User: The target is a nucleoplasmin-like domain-containing protein from Daphnia.

Target sequence, possibly a single domain: MQACPSDRSFWGMAIQPGIKHSFTVERPLHVSKATIDIRSIMKKNAAVTSLLVDSEDYKEIVLCNLYMTQGLTCPSNYKSLKPEADLNLYFKAGQKITFFSAKHVSSESGLKEAVIHLSGYQL

Starting minibinder sequence: MDKEILEEGRKFYKEMLQRIYKSEGKDVEVSLEREGNDVITYKNGRQFFREPFEELEAMVEILNQ

Modelled complex:
Amino acid sequence: MQACPSDRSFWGMAIQPGIKHSFTVERPLHVSKATIDIRSIMKKNAAVTSLLVDSEDYKEIVLCNLYMTQGLTCPSNYKSLKPEADLNLYFKAGQKITFFSAKHVSSESGLKEAVIHLSGYQL
Amino acid sequence: MDKEILEEGRKFYKEMLQRIYKSEGKDVEVSLEREGNDVITYKNGRQFFREPFEELEAMVEILNQ
Repeated sequence: MQACPSDRSFWGMAIQPGIKHSFTVERPLHVSKATIDIRSIMKKNAAVTSLLVDSEDYKEIVLCNLYMTQGLTCPSNYKSLKPEADLNLYFKAGQKITFFSAKHVSSESGLKEAVIHLSGYQL
Repeated sequence: MDKEILEEGRKFYKEMLQRIYKSEGKDVEVSLEREGNDVITYKNGRQFFREPFEELEAMVEILNQ
């Protein structure tokens, strides 16, 4: 619906835990930011999740680690939260890419795998 | 202590990569090296990720709560 005078259009994708999200880039794509969906951790006090990418030429490249706490009890050391990260990733039309989050085995801490929102633009 | 945080970080990345590679039968060596205020994580001797030490520390503290 939105037309951009500079030829850009908004792009976004939600990365569900346990699911690899593969696609072929249709138009040049800039992925600008990754953000934890805080609603996906409502029952837990903390989340740690890693965003990774696969391409034809490379596998399991970590793009960022995101971590935060949410809930009724705040950790005493929440100064170092990282609920989002700036990415500066460019993908060409025709590239096949797969985004996914790493599944973590947490030792009874109650950590939950979080949904990661990617946002950016296409040309 | 720095060494304890680095060991926990090593375990974190090792476990992550082991799950990914287990179905493929591949071995993965993981090591971390502090470089100034950053930590470099190596996968089979090649740089895999780089992050500020304080970010690794914060993540480890959350993992251990």

All structures and binding outcomes here come from computation, not measurement.

Should Y21M be considered a gain-of-binding substitution in the starting binder?

Advisor: Yes, it is predicted to gain binding. Y21, in the binder's first helix, lies against target E60 and hydrogen-bonds to it. Methionine keeps only the packing. Elsewhere, binder M16 reaches target H104, binder I20 meets target L52, and binder E51 hydrogen-bonds to target N65, although contacts with target K103, Y67 and S80 drop away. A flexible side chain may let the helix settle better than a rigid ring does. This candidate becomes the best design so far.

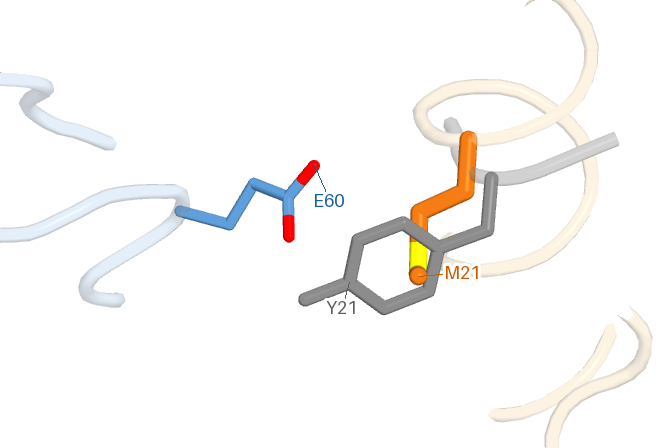
Y21M beside target E60, with the old side chain in gray, the new one in orange and target residues in blue. Each close-up shows one of several predicted models, with close polar atoms joined by dashes; some don't hold up in repeat predictions, and the text doesn't count them.

User: Does R19L weaken or strengthen the grip of the best design so far?

Advisor: It weakens the predicted grip. R19, also in the first helix, hydrogen-bonds to the backbone of target K103. Leucine cannot do that and rests against target V105 instead. A polar side chain may suit the edge of this target loop better, and R19 stays.

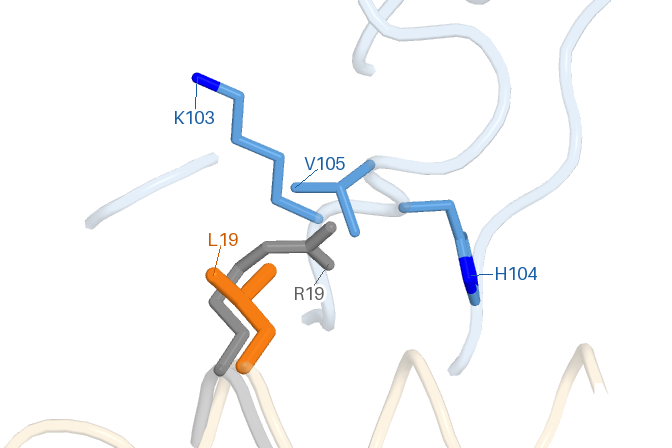
R19L with target K103, H104 and V105.

User: True or false: compared with the best design so far, M21R changes binding very little.

Advisor: False; predicted binding improves. Arginine still lies along target E60 and adds a salt bridge to it, while binder F48 also comes into contact with E60. Pairing a long, positive side chain with that carboxylate probably outweighs the contacts lost at target H104 and S106. M21R is carried forward.

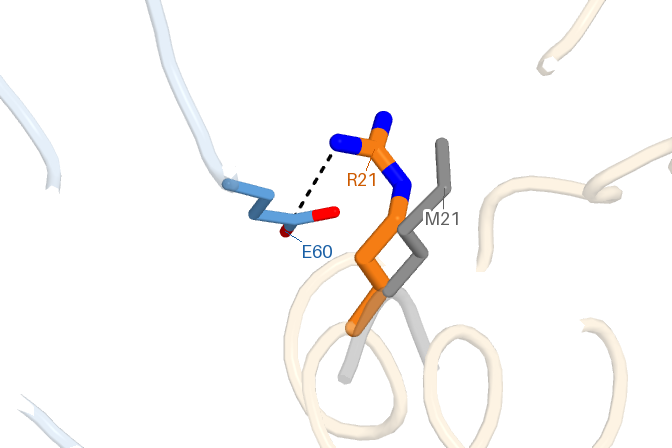
M21R next to target E60.

User: Gain, loss or no change from F12Y+R19E?

Advisor: A predicted gain. In the first helix, Y12 keeps phenylalanine's contact with target V48, loses the one with H104, and can now hydrogen-bond to target S50. E19 gives up arginine's backbone hydrogen bond and its contact with target V105, but lies against target K103, where a negative charge may be welcome. Binder K43 and F48 also gain hydrogen bonds to the backbone of target E60 and V62, respectively. Neither substitution can take the credit alone, and both join the best design so far.

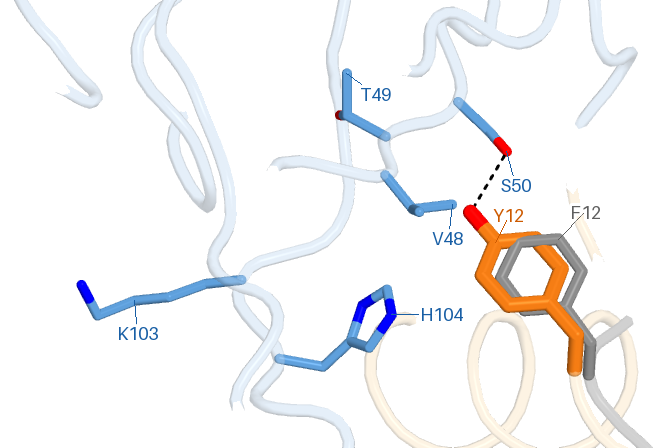
F12Y with target V48, T49, S50, K103 and H104.

User: Does R21Y make the binder stick better to the target?

Advisor: No, it makes predicted binding much worse. Restoring the original tyrosine swaps the salt bridge with target E60 for a hydrogen bond. Binder L17 also loses E60, and binder I20 loses target L52 and A102. The ring seems to cost both the charge pairing and the fit of the surrounding helix, so R21 remains.

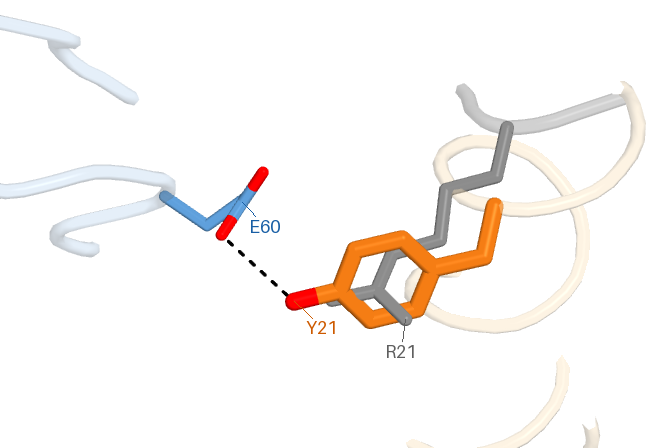
R21Y beside target E60.

User: Should I expect L17M to leave binding intact, or change it?

Advisor: Expect a change for the worse. Leucine and methionine both touch target E60 from the first helix, and nothing else shifts, so the contacts do not explain the loss. L17 is kept.

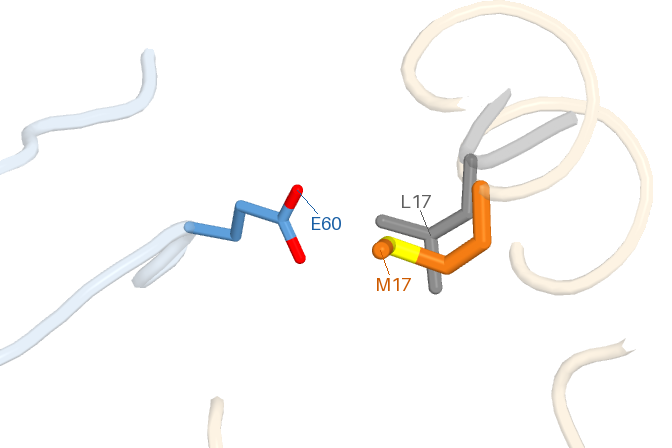
L17M and target E60.

User: Does I62Y count as a gain-of-binding substitution?

Advisor: No, it is predicted to be neutral. I62, in the second helix, sits against target V48, Y67, M68 and T69. Tyrosine keeps V48 and Y67, extends to target A46, S80 and L81, and hydrogen-bonds to the backbone of target M68. Other contacts appear too, but binder K43, E51 and E55 lose interactions with target E60, N65 and K82, respectively. There seems to be room for a ring without any net benefit, and I62 stays.

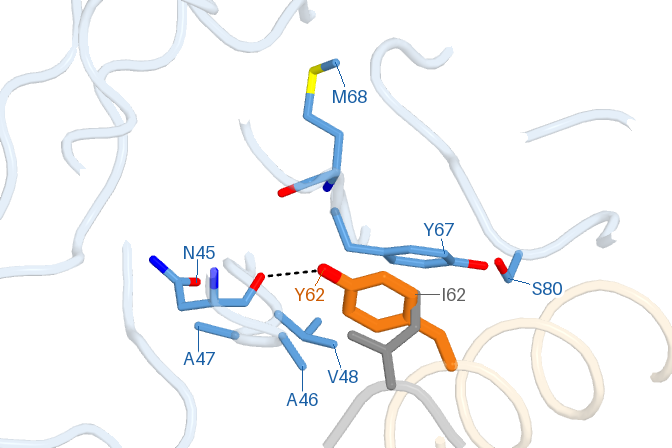
I62Y among target A46, V48, Y67, M68 and S80.

User: Does Y13M loosen or tighten the binder's hold?

Advisor: It loosens it greatly in the prediction. Y13 reaches from the first helix to hydrogen-bond with target N65, whereas methionine only grazes N65 and V62. Binder E51 loses its own bond to N65, and the backbone link between binder F48 and target V62 disappears. The tyrosine probably helps hold this whole patch in place, and it is retained.

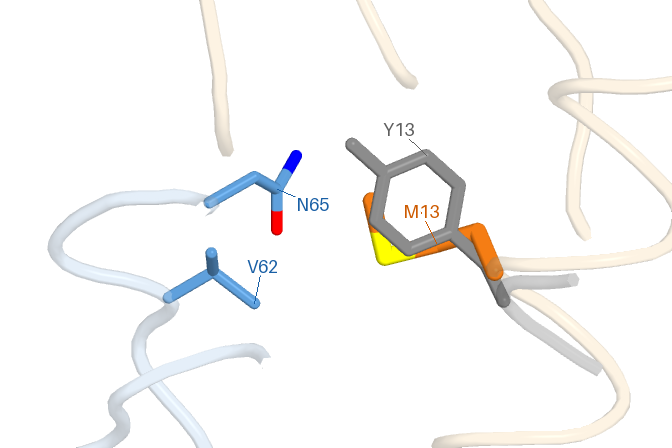
Y13M near target V62 and N65.

User: True or false: F49V makes little difference to binding.

Advisor: True, as modelled. F49, on the binder's third strand, covers target V62 and C64. The smaller valine reaches only V62, and some binder contacts with target K59 and E60 lapse. The full ring appears dispensable, but with no improvement the best design so far keeps F49.

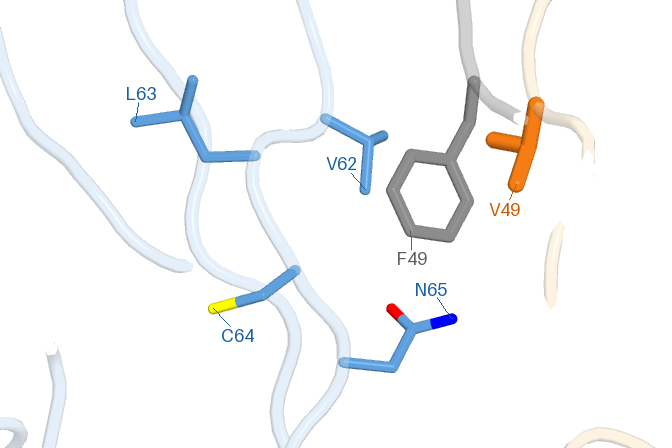
F49V alongside target V62, L63, C64 and N65.

User: Is M59I a gain, a loss or no change?

Advisor: A large predicted loss. Both side chains contact target V48, N65 and Y67 from the second helix, so the contacts alone give no explanation. Isoleucine branches close to the backbone and may fit this spot less well than slender, flexible methionine. M59 stays.

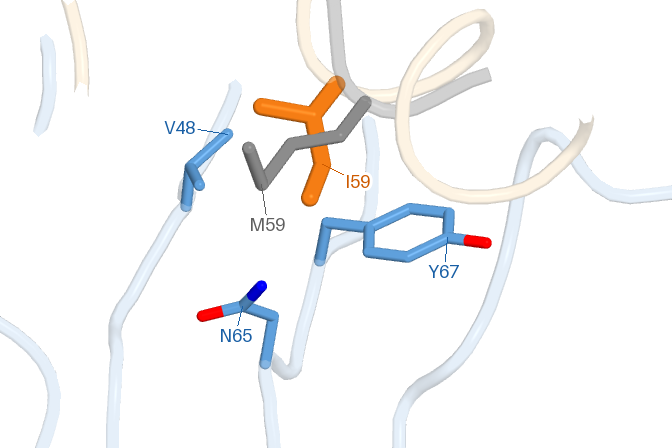
M59I with target V48, N65 and Y67.

User: Would M16Q+R21Y help the binder stick?

Advisor: No, predicted binding is far worse. This candidate has no reliable modelled placement on the target, so its contacts cannot be read. It puts a polar amide where binder M16 meets hydrophobic target L52, and removes the charge that pairs with target E60. R21Y is already very costly alone, which leaves the effect of M16Q unknown. Neither is adopted.

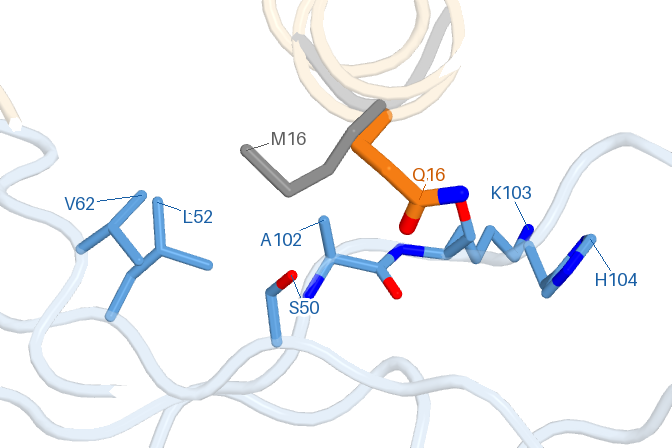
M16Q with target S50, L52, V62, A102, K103 and H104.

User: Does K43R+M59I leave binding intact or alter it?

Advisor: It alters predicted binding, much for the worse. K43, on the binder's second strand, forms a salt bridge with target E60 and hydrogen-bonds to the backbone of target K59 and E60. Arginine keeps the E60 interactions but loses K59. I59 has the same partners as methionine, while binder F48 loses its backbone link to target V62. M59I alone causes a large drop, so K43R cannot be judged separately. Both are set aside.

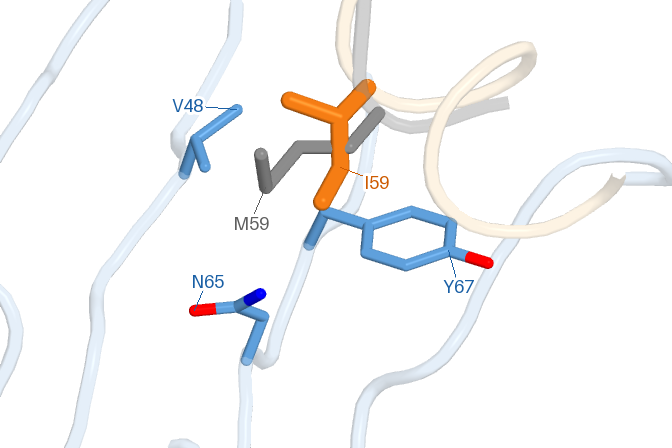
M59I against target V48, N65 and Y67.

User: Should Q47L be considered a gain-of-binding substitution?

Advisor: No, computed binding is about the same. Q47, on the third strand, only brushes target I61, and leucine finds no lasting partner. A few contacts shift around target K59, E60 and A102, but the position itself seems peripheral. Q47 remains.

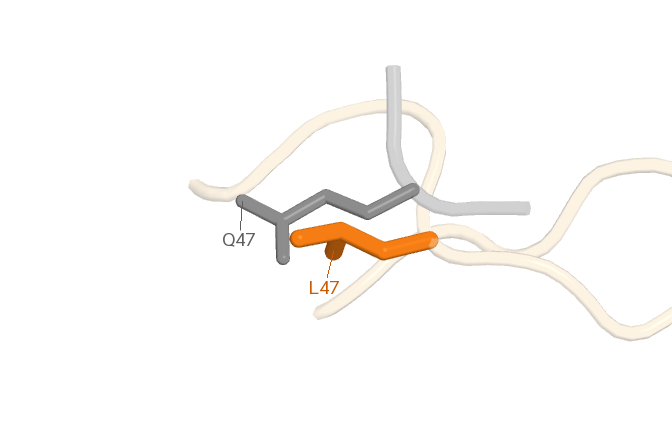
Q47L, with no target residue near enough to be drawn.

User: Does I20M+R21K weaken or strengthen the grip?

Advisor: The predicted grip weakens. Binder I20 nestles against target L52, F100 and A102, and methionine trades A102 for E60. K21 preserves the salt bridge with target E60 but not arginine's packing, and binder K43 loses its hydrogen bonds to the target backbone. A positive charge may not be enough without the surrounding fit, though either substitution could be responsible. Neither is kept.

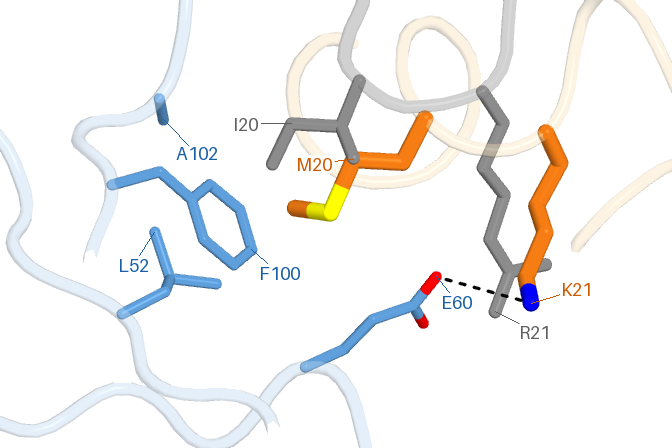
I20M+R21K with target L52, E60, F100 and A102.

User: True or false: L17A+E51N changes binding very little.

Advisor: False; predicted binding deteriorates. Alanine is too short to maintain L17's contact with target E60. On the third strand, E51 hydrogen-bonds to target N65, which the shorter asparagine hardly reaches. Binder E55 picks up a bond to N65, but binder I20 loses target L52. Either shortening could account for the decline, and the best design so far stands.

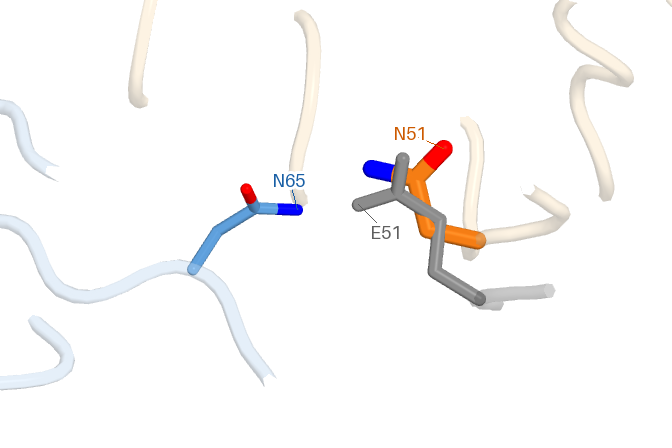
E51N near target N65.

User: Gain, loss or no change from E19L+E51N?

Advisor: A large predicted loss. The model cannot place this candidate with confidence, so its new contacts are unknown. It removes the glutamate beside target K103 and the one bonded to target N65. Each replacement residue also appears in an earlier, weaker candidate, but their shares here cannot be separated. Both glutamates stay.

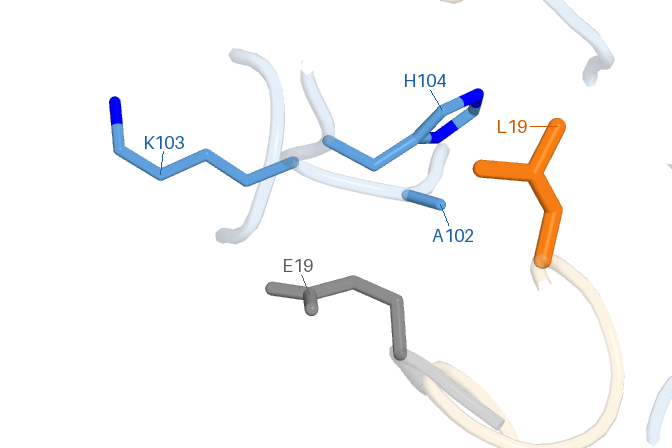
E19L near target A102, K103 and H104, with the candidate overlaid on the earlier design's pose.

User: Does L63I make the binder stick better?

Advisor: No, it makes predicted binding worse. Near the end of the second helix, either residue touches target V48, so the contacts leave the loss unexplained. As at binder position 59, branching near the backbone may suit the helix or its fit less well. L63 is retained.

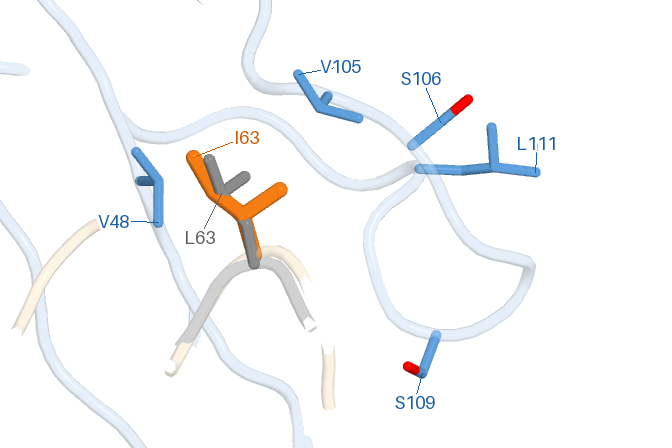
L63I with target V48, V105, S106, S109 and L111.

User: Which design is best overall, and what does this target want from a binder?

Advisor: The best design carries F12Y+R19E+Y21R relative to the start. It is predicted to bind far better, and its interface is modelled with confidence.

Final sequence: MDKEILEEGRKYYKEMLQEIRKSEGKDVEVSLEREGNDVITYKNGRQFFREPFEELEAMVEILNQ

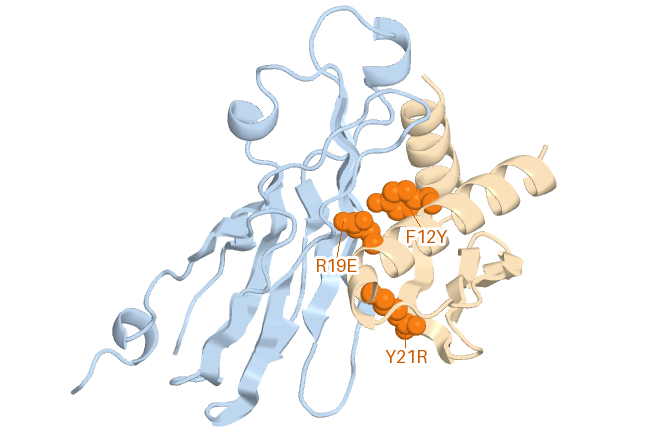
The final complex, with the target in pale blue, the binder in pale orange and side chains that differ from the start as orange spheres.

The predictions favor positive charge around target E60, supplied by binder R21 and K43, with L17 alongside. At position 21, arginine does better than methionine, and both do better than tyrosine. Target N65 favors hydrogen-bond partners, most clearly binder Y13, with E51 nearby. Binder Y12 and E19 are favored as a pair, offering a hydroxyl to target S50 and an acidic neighbor to target K103.

Hydrophobic side chains carry much of the remaining modelled interface. Binder M59, I62 and L63 cover target V48, with the first two also against Y67. Binder M16 and I20 meet target L52, and binder F48 lies against target V62 and links to its backbone. Binder positions 47, 49 and 62 tolerate leucine, valine and tyrosine, respectively, without gaining from them.

The predictions argue most strongly against tyrosine at binder position 21, methionine at 13 and isoleucine at 59. They also disfavor leucine at 19, methionine at 17 and isoleucine at 63, so even a conservative swap that keeps the same target partners can cost predicted binding.